# Changing a nanobody against a putative Zn ribbon protein

The target is a putative nucleic acid-binding Zn ribbon protein from Desulfobacterales.

Target sequence: MSRPRYRNEQFSHISDVLSALVGQLRRESHSDLSRIQQIWQSILDPVLAENSRPAALKNDVLLVHVASSTVTQQMRFLTPGVIEQINRVMGEGRIRRIHYKIGTVSSSADS

Starting nanobody, numbered sequentially: DVQLQASGGGSVQAGGSLRLSCVASQNTSEFYSVGWYRQVPGSQRERVALIIDSSTIYAGSVEGRFTISRDNAKNSIYLQMNNLKPEDSAVYYCRAQYRGFYWGQGTQVTVSS

Every structure and every shift in binding here comes from computation, not from measurement.

## S33H/Q97R

True or false: S33H/Q97R and the starting nanobody are predicted to bind about equally? False, the mutant does worse. It puts a ring in CDR1 and a positive charge in CDR3, but neither design settles into a reliable pose, so contacts cannot say why. The starting nanobody remains the current lead.

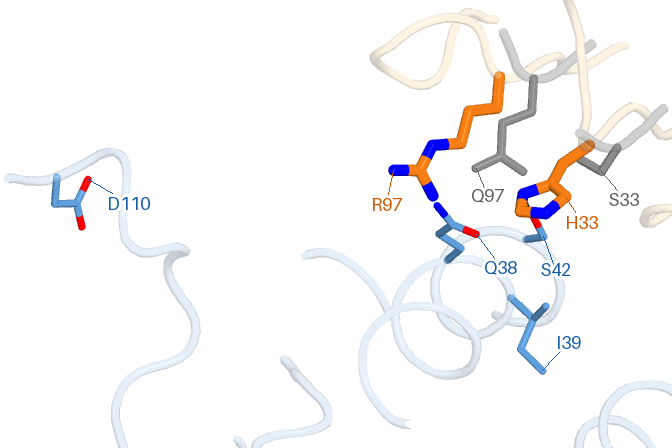
S33H/Q97R with target Gln38, Ile39, Ser42 and Asp110, showing old side chains in gray, new ones in orange and target residues in blue. In every panel, a dashed line is a polar contact in that particular model; the text goes by what most predictions agree on, which may be fewer bonds.

## Y98T/R99G

Does Y98T/R99G send predicted binding up, down or nowhere? Nowhere, so the lead stays. CDR3 sheds an aromatic ring and a positive charge, and its position on the target is as uncertain as before.

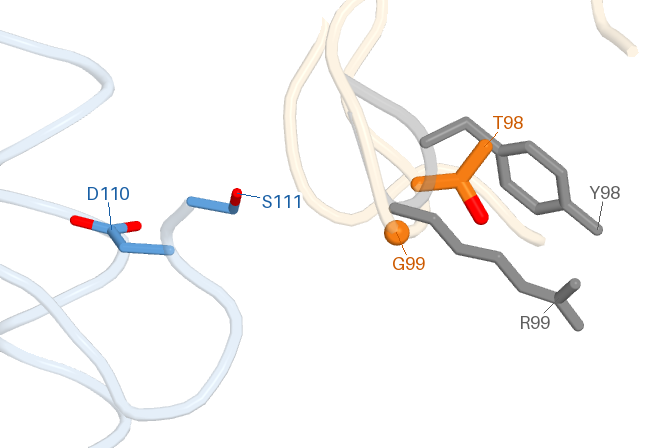
Y98T/R99G with target Asp110 and Ser111.

## Q97L/F101S

Is Q97L/F101S bad news for predicted binding? Yes, and it is dropped. One CDR3 position turns hydrophobic while another trades its ring for a small hydroxyl. With no trustworthy pose, the cause is unclear.

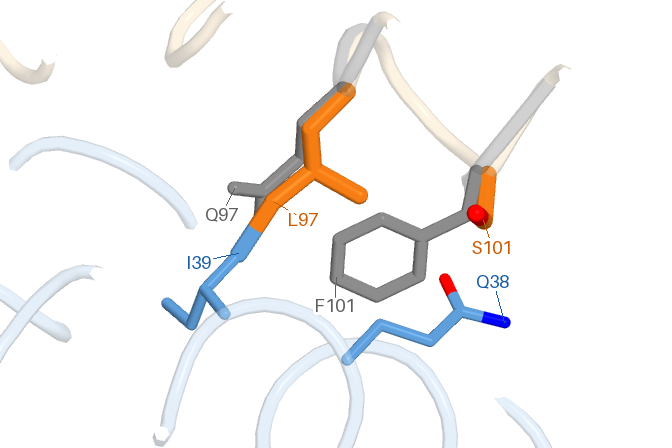
Q97L/F101S with target Gln38 and Ile39, the old binder laid onto the new pose.

## I57L/G100R

Would it be true to say that I57L/G100R roughly matches the current lead in predicted binding? It would. Rearranging a hydrophobic side chain in CDR2 and replacing a flexible glycine with arginine in CDR3 leaves the pose unresolved. Neither change is kept.

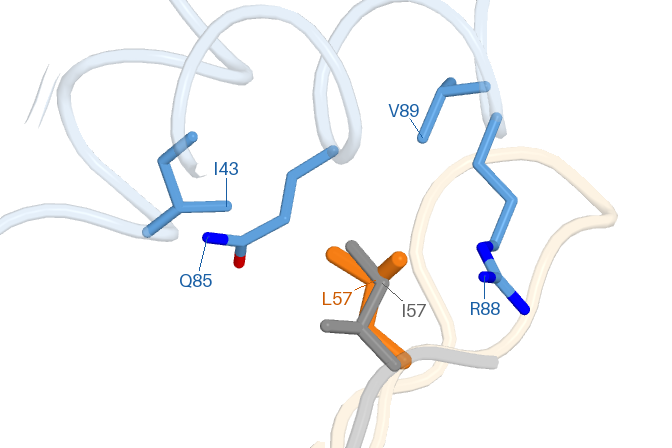
I57L with target Ile43, Gln85, Arg88 and Val89.

## L50G/S55R

Up, down or flat: where does L50G/S55R take predicted binding? Down, so the lead holds. CDR2 loses a hydrophobic side chain and gains a long, charged one, but again there are no dependable contacts to explain the result.

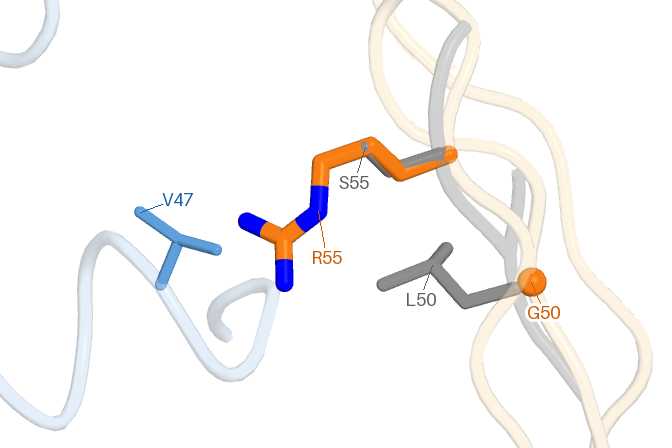
L50G/S55R with target Val47, the old binder laid onto the new pose.

## S33T/D53R

Does S33T/D53R spell trouble for predicted binding? It does, and we keep the starting nanobody. The mutant adds a methyl group in CDR1 and reverses a charge in CDR2. The pose remains too uncertain to blame either.

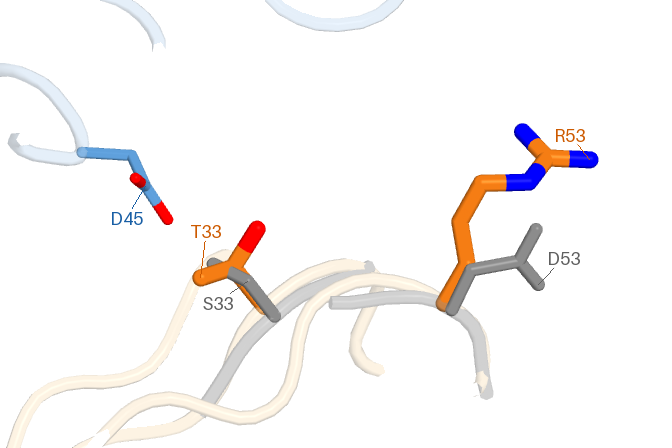
S33T/D53R with target Asp45, the old binder laid onto the new pose.

## Q97Y

Q97Y and the current lead are expected to bind about equally: true or false? False, the mutant binds better in the prediction and becomes the lead. A credible pose now emerges, with the nanobody's Tyr97 in CDR3 resting against Gln41 on a target helix. A broad, rigid ring plausibly gives that side chain a better surface to lie on than the flexible Gln97 did.

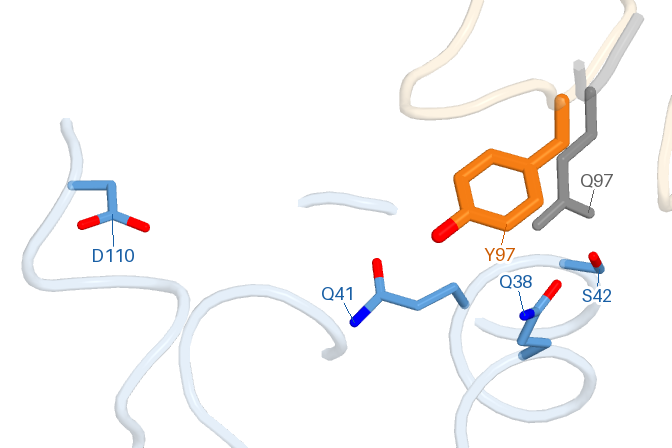
Q97Y with target Gln38, Gln41, Ser42 and Asp110.

## S33F

Does predicted binding rise, fall or hold with S33F? It falls sharply, and the change is discarded. In the current lead, Ser33 of CDR1 hydrogen bonds to the target's Ser42. With phenylalanine there, the model no longer places the nanobody reliably. The ring cannot make that bond and is probably too bulky for a spot so close to the helix.

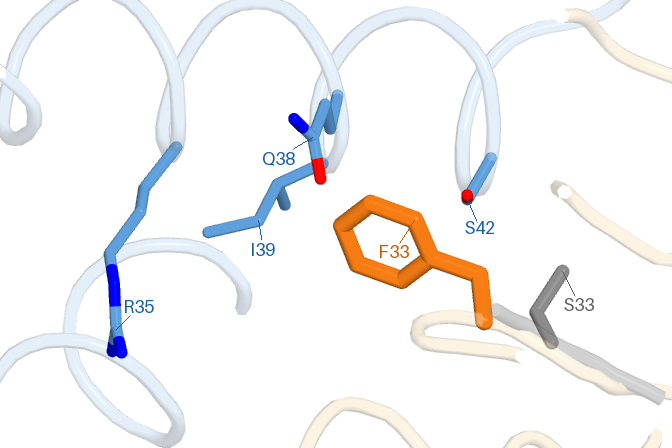
S33F with target Arg35, Gln38, Ile39 and Ser42.

## Y32F/S55V

Is Y32F/S55V bad news for computed binding? No, it is good news, and both changes carry forward. In CDR1, Tyr32 lay against the target's Gln38 and Ile39, and Phe32 keeps both while also reaching Arg35. In CDR2, Ser55 hydrogen bonded to the backbone of target Arg88 and touched Val89, whereas Val55 packs against both.

Each change removes a hydroxyl, which suggests that these patches suit nonpolar contact. Even arginine offers a greasy stalk to lean on. The credit cannot be divided between the two.

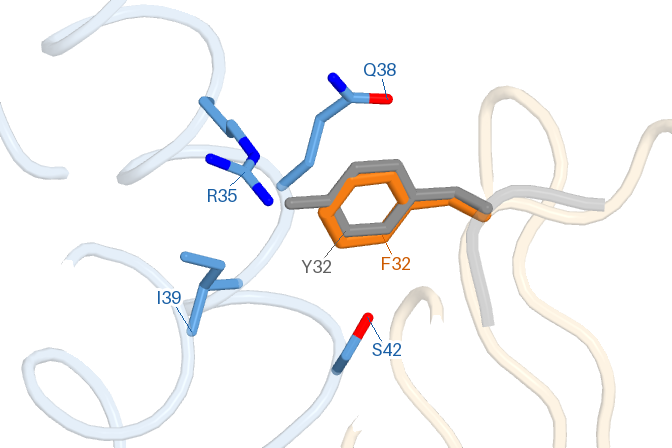
Y32F with target Arg35, Gln38, Ile39 and Ser42.

## S33A/V55I

True or false: S33A/V55I leaves predicted binding about where it is? False, it is far worse, and the lead stands. The nanobody's Ala33 only grazes target Ser42, where serine made a hydrogen bond, while Ile55 meets the same Arg88 and Val89 as valine. Framework Arg47 picks up target Ile43, but in CDR3, Arg95 loses its bond to the target's Ser42 backbone and Tyr97 leaves Gln41.

Alanine is small, so the missing hydroxyl is a likelier culprit than crowding at position 33, though Ile55 may contribute.

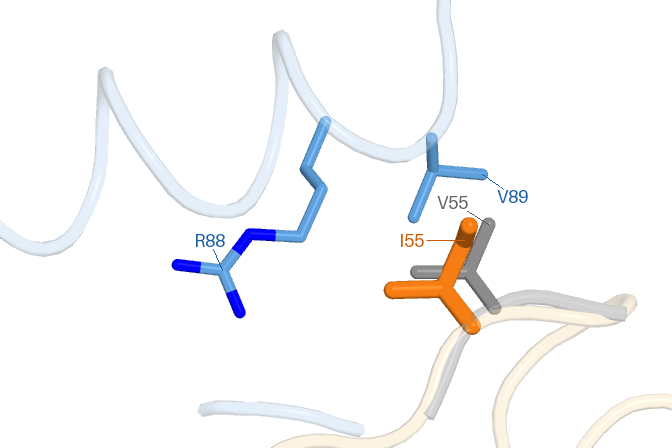
V55I with target Arg88 and Val89.

## I57V/R95Q

Up, down or flat for predicted binding with I57V/R95Q? Far down, so neither change survives. The nanobody's Ile57 sat against target Gln85, and its Arg95 hydrogen bonded to the backbone of target Ser42. The mutant has no dependable pose. Both replacements are shorter and may fall short of their partners, and glutamine also gives up the positive charge.

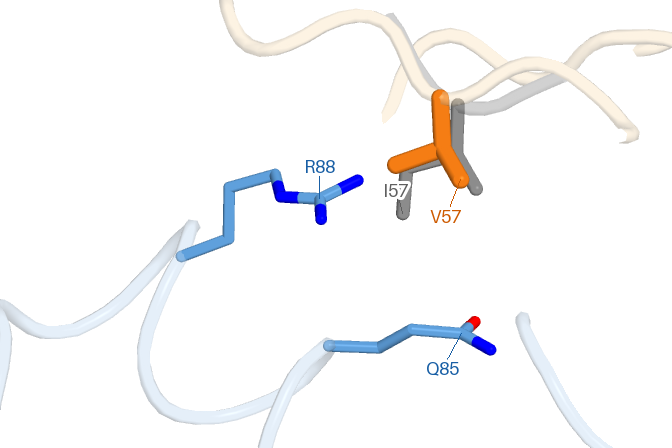
I57V with target Gln85 and Arg88.

## T28I/L50V

Does T28I/L50V hurt predicted binding? No, it helps, and this mutant takes the lead. Position 28 in CDR1 makes no lasting contact as either residue. In CDR2, Leu50 pressed on target Ile43, while the smaller Val50 only brushes Ser42 and Ile43.

The gains are in the framework, where Tyr37, Gln44 and Arg47 now pack against the target's Pro46, Val47 and Ile43, respectively. Meanwhile, the nanobody's Arg95 loses its bond to the Ser42 backbone and its Tyr97 slips off Gln41. Trimming position 50 may let the framework settle closer, but an effect of Ile28 cannot be excluded.

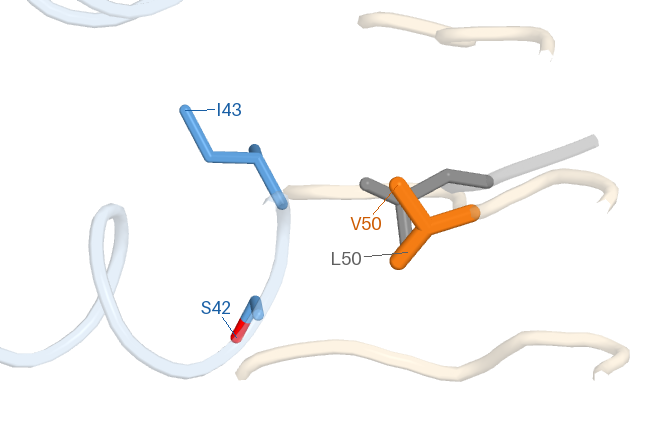
L50V with target Ser42 and Ile43.

## D53G/F101Y

Is it true that D53G/F101Y and the current lead are modelled to bind about equally? No, the mutant is much worse and is set aside. Asp53 in CDR2 formed a salt bridge with target Arg35, and glycine offers no stable contact in its place. In CDR3, Tyr101 keeps phenylalanine's packing on target Gln41 and adds a hydrogen bond to the Gln38 backbone.

Framework Tyr37 also loses a hydrogen bond to the target's Ser42 backbone, and framework Glu46 approaches the like-charged target Asp45. The broken salt bridge is the natural suspect, although neither change is tested alone.

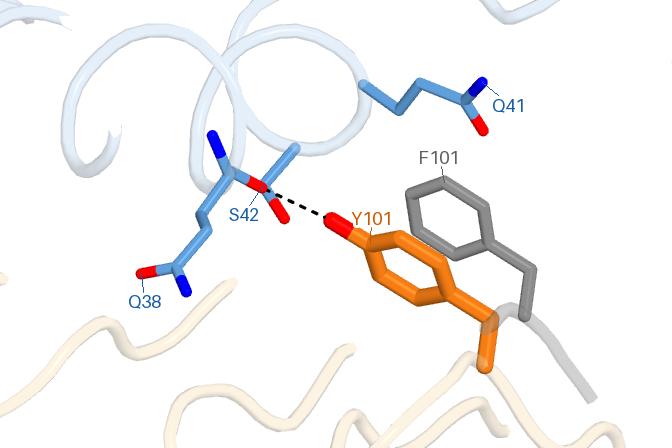
F101Y with target Gln38, Gln41 and Ser42.

## Y98D

Which way does Y98D move predicted binding: up, down or neither? Up, making it the current lead. Tyr98 in CDR3 had no consistent partner, and Asp98 only skims target Gln38. Next door, Tyr97 regains target Gln41, while framework Arg47 stops packing on target Ile43.

The benefit may be indirect, with a small, water-friendly residue letting the loop seat Tyr97. Framework Glu46 nears target Asp45 here too, so that repulsion seems tolerable.

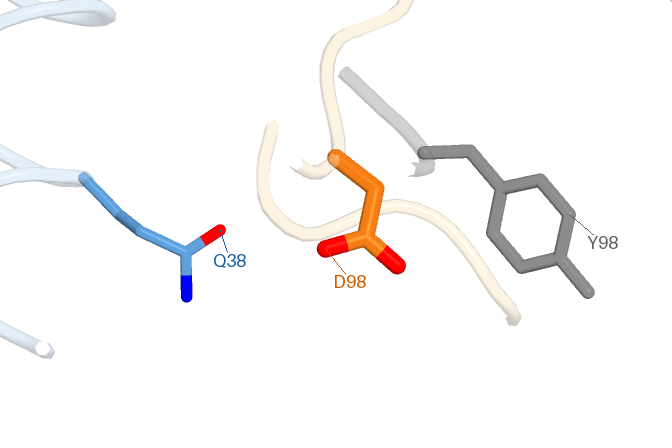
Y98D with target Gln38.

## R95S/Y97H

Is R95S/Y97H bad news for expected binding? Yes, very, and the lead is unchanged. The nanobody's Arg95 was now hydrogen bonding to the backbone of target Gln41, and Ser95 holds on to nothing. His97 keeps tyrosine's packing on target Gln38 and Gln41 and adds hydrogen bonds to Gln41 and Ser42. Framework Arg47 regains target Ile43.

Those extra contacts do not rescue the mutant. As with R95Q, losing arginine's reach or charge could be responsible, though the smaller ring at 97 may matter too.

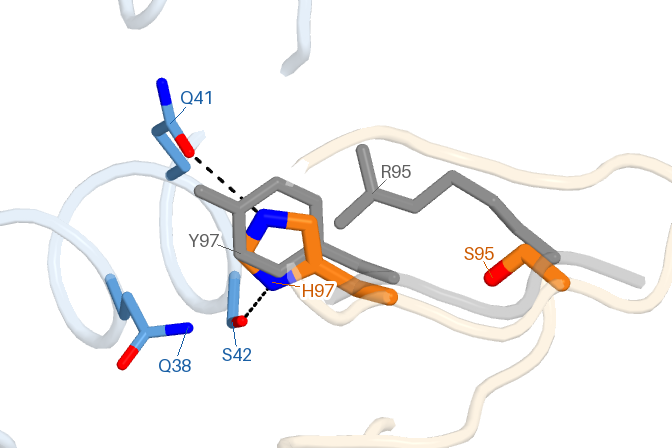
R95S/Y97H with target Gln38, Gln41 and Ser42.

## S54G/I57L

True or false: S54G/I57L is predicted to bind about as well as the current lead? True, and it is not adopted. In CDR2, neither Ser54 nor Gly54 keeps hold of the target. Leu57 retains isoleucine's contact with target Gln85 and adds Arg88, and framework Arg47 again packs on target Ile43. The two similarly sized hydrophobic side chains appear to do much the same job.

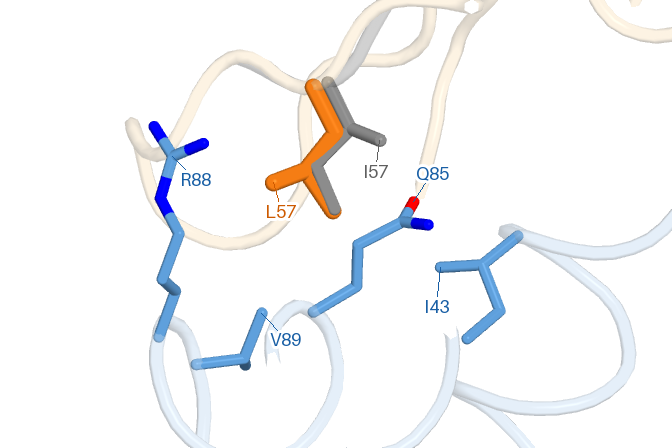
I57L with target Ile43, Gln85, Arg88 and Val89.

## What this target wants from a binder

The best design carries T28I/Y32F/L50V/S55V/Q97Y/Y98D. It has a well-defined modelled interface and is predicted to bind far better than the start.

Its sequence: DVQLQASGGGSVQAGGSLRLSCVASQNISEFFSVGWYRQVPGSQRERVAVIIDSVTIYAGSVEGRFTISRDNAKNSIYLQMNNLKPEDSAVYYCRAYDRGFYWGQGTQVTVSS

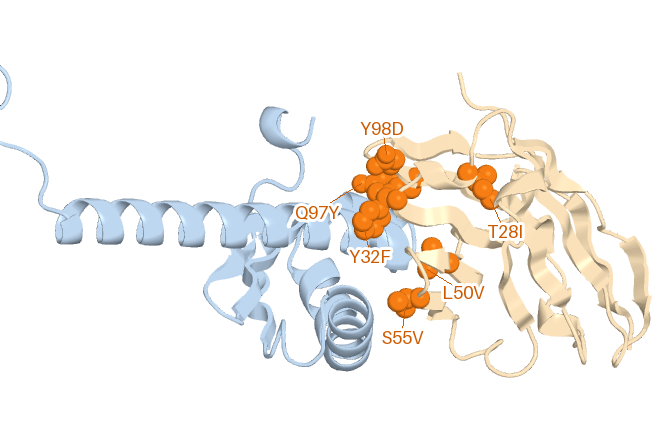
The whole final complex, with the target in pale blue, the binder in pale orange and side chains that differ from the start as orange spheres.

Along the target helix from Arg35 to Ile43, the predictions favor aromatic rings: the nanobody's Phe32 on Arg35, Gln38 and Ile39, its Tyr97 on Gln38 and Gln41, and its Phe101 on Gln41. They also favor three polar anchors on the nanobody: a small hydroxyl at 33 for Ser42, an acid at 53 for Arg35, and a long arginine at 95 for the helix backbone. Every mutant that replaces one of these three fares worse, although only S33F does so without a second change.

Elsewhere in CDR2, the models prefer modest hydrophobic side chains. Val50 and Ile52 meet target Ser42, with Ile52 also reaching Ile39 and Val89. Val55 covers target Arg88 and Val89, beside a backbone hydrogen bond from Thr56 to Arg88, and isoleucine or leucine at 57 meets Gln85.

The framework contributes too. Tyr37 and Trp103 rest on target Pro46, Gln44 rests on Val47, and Tyr37 and Arg47 hydrogen bond to the target backbone. At the edge of the interface, aspartate is favored over tyrosine at nanobody position 98.

The predictions argue against putting bulk at 33 or removing its hydroxyl, shortening Arg95, and giving up the acid at 53. New hydrogen bonds elsewhere do not make up the difference in the mutants that lose Asp53 or Arg95.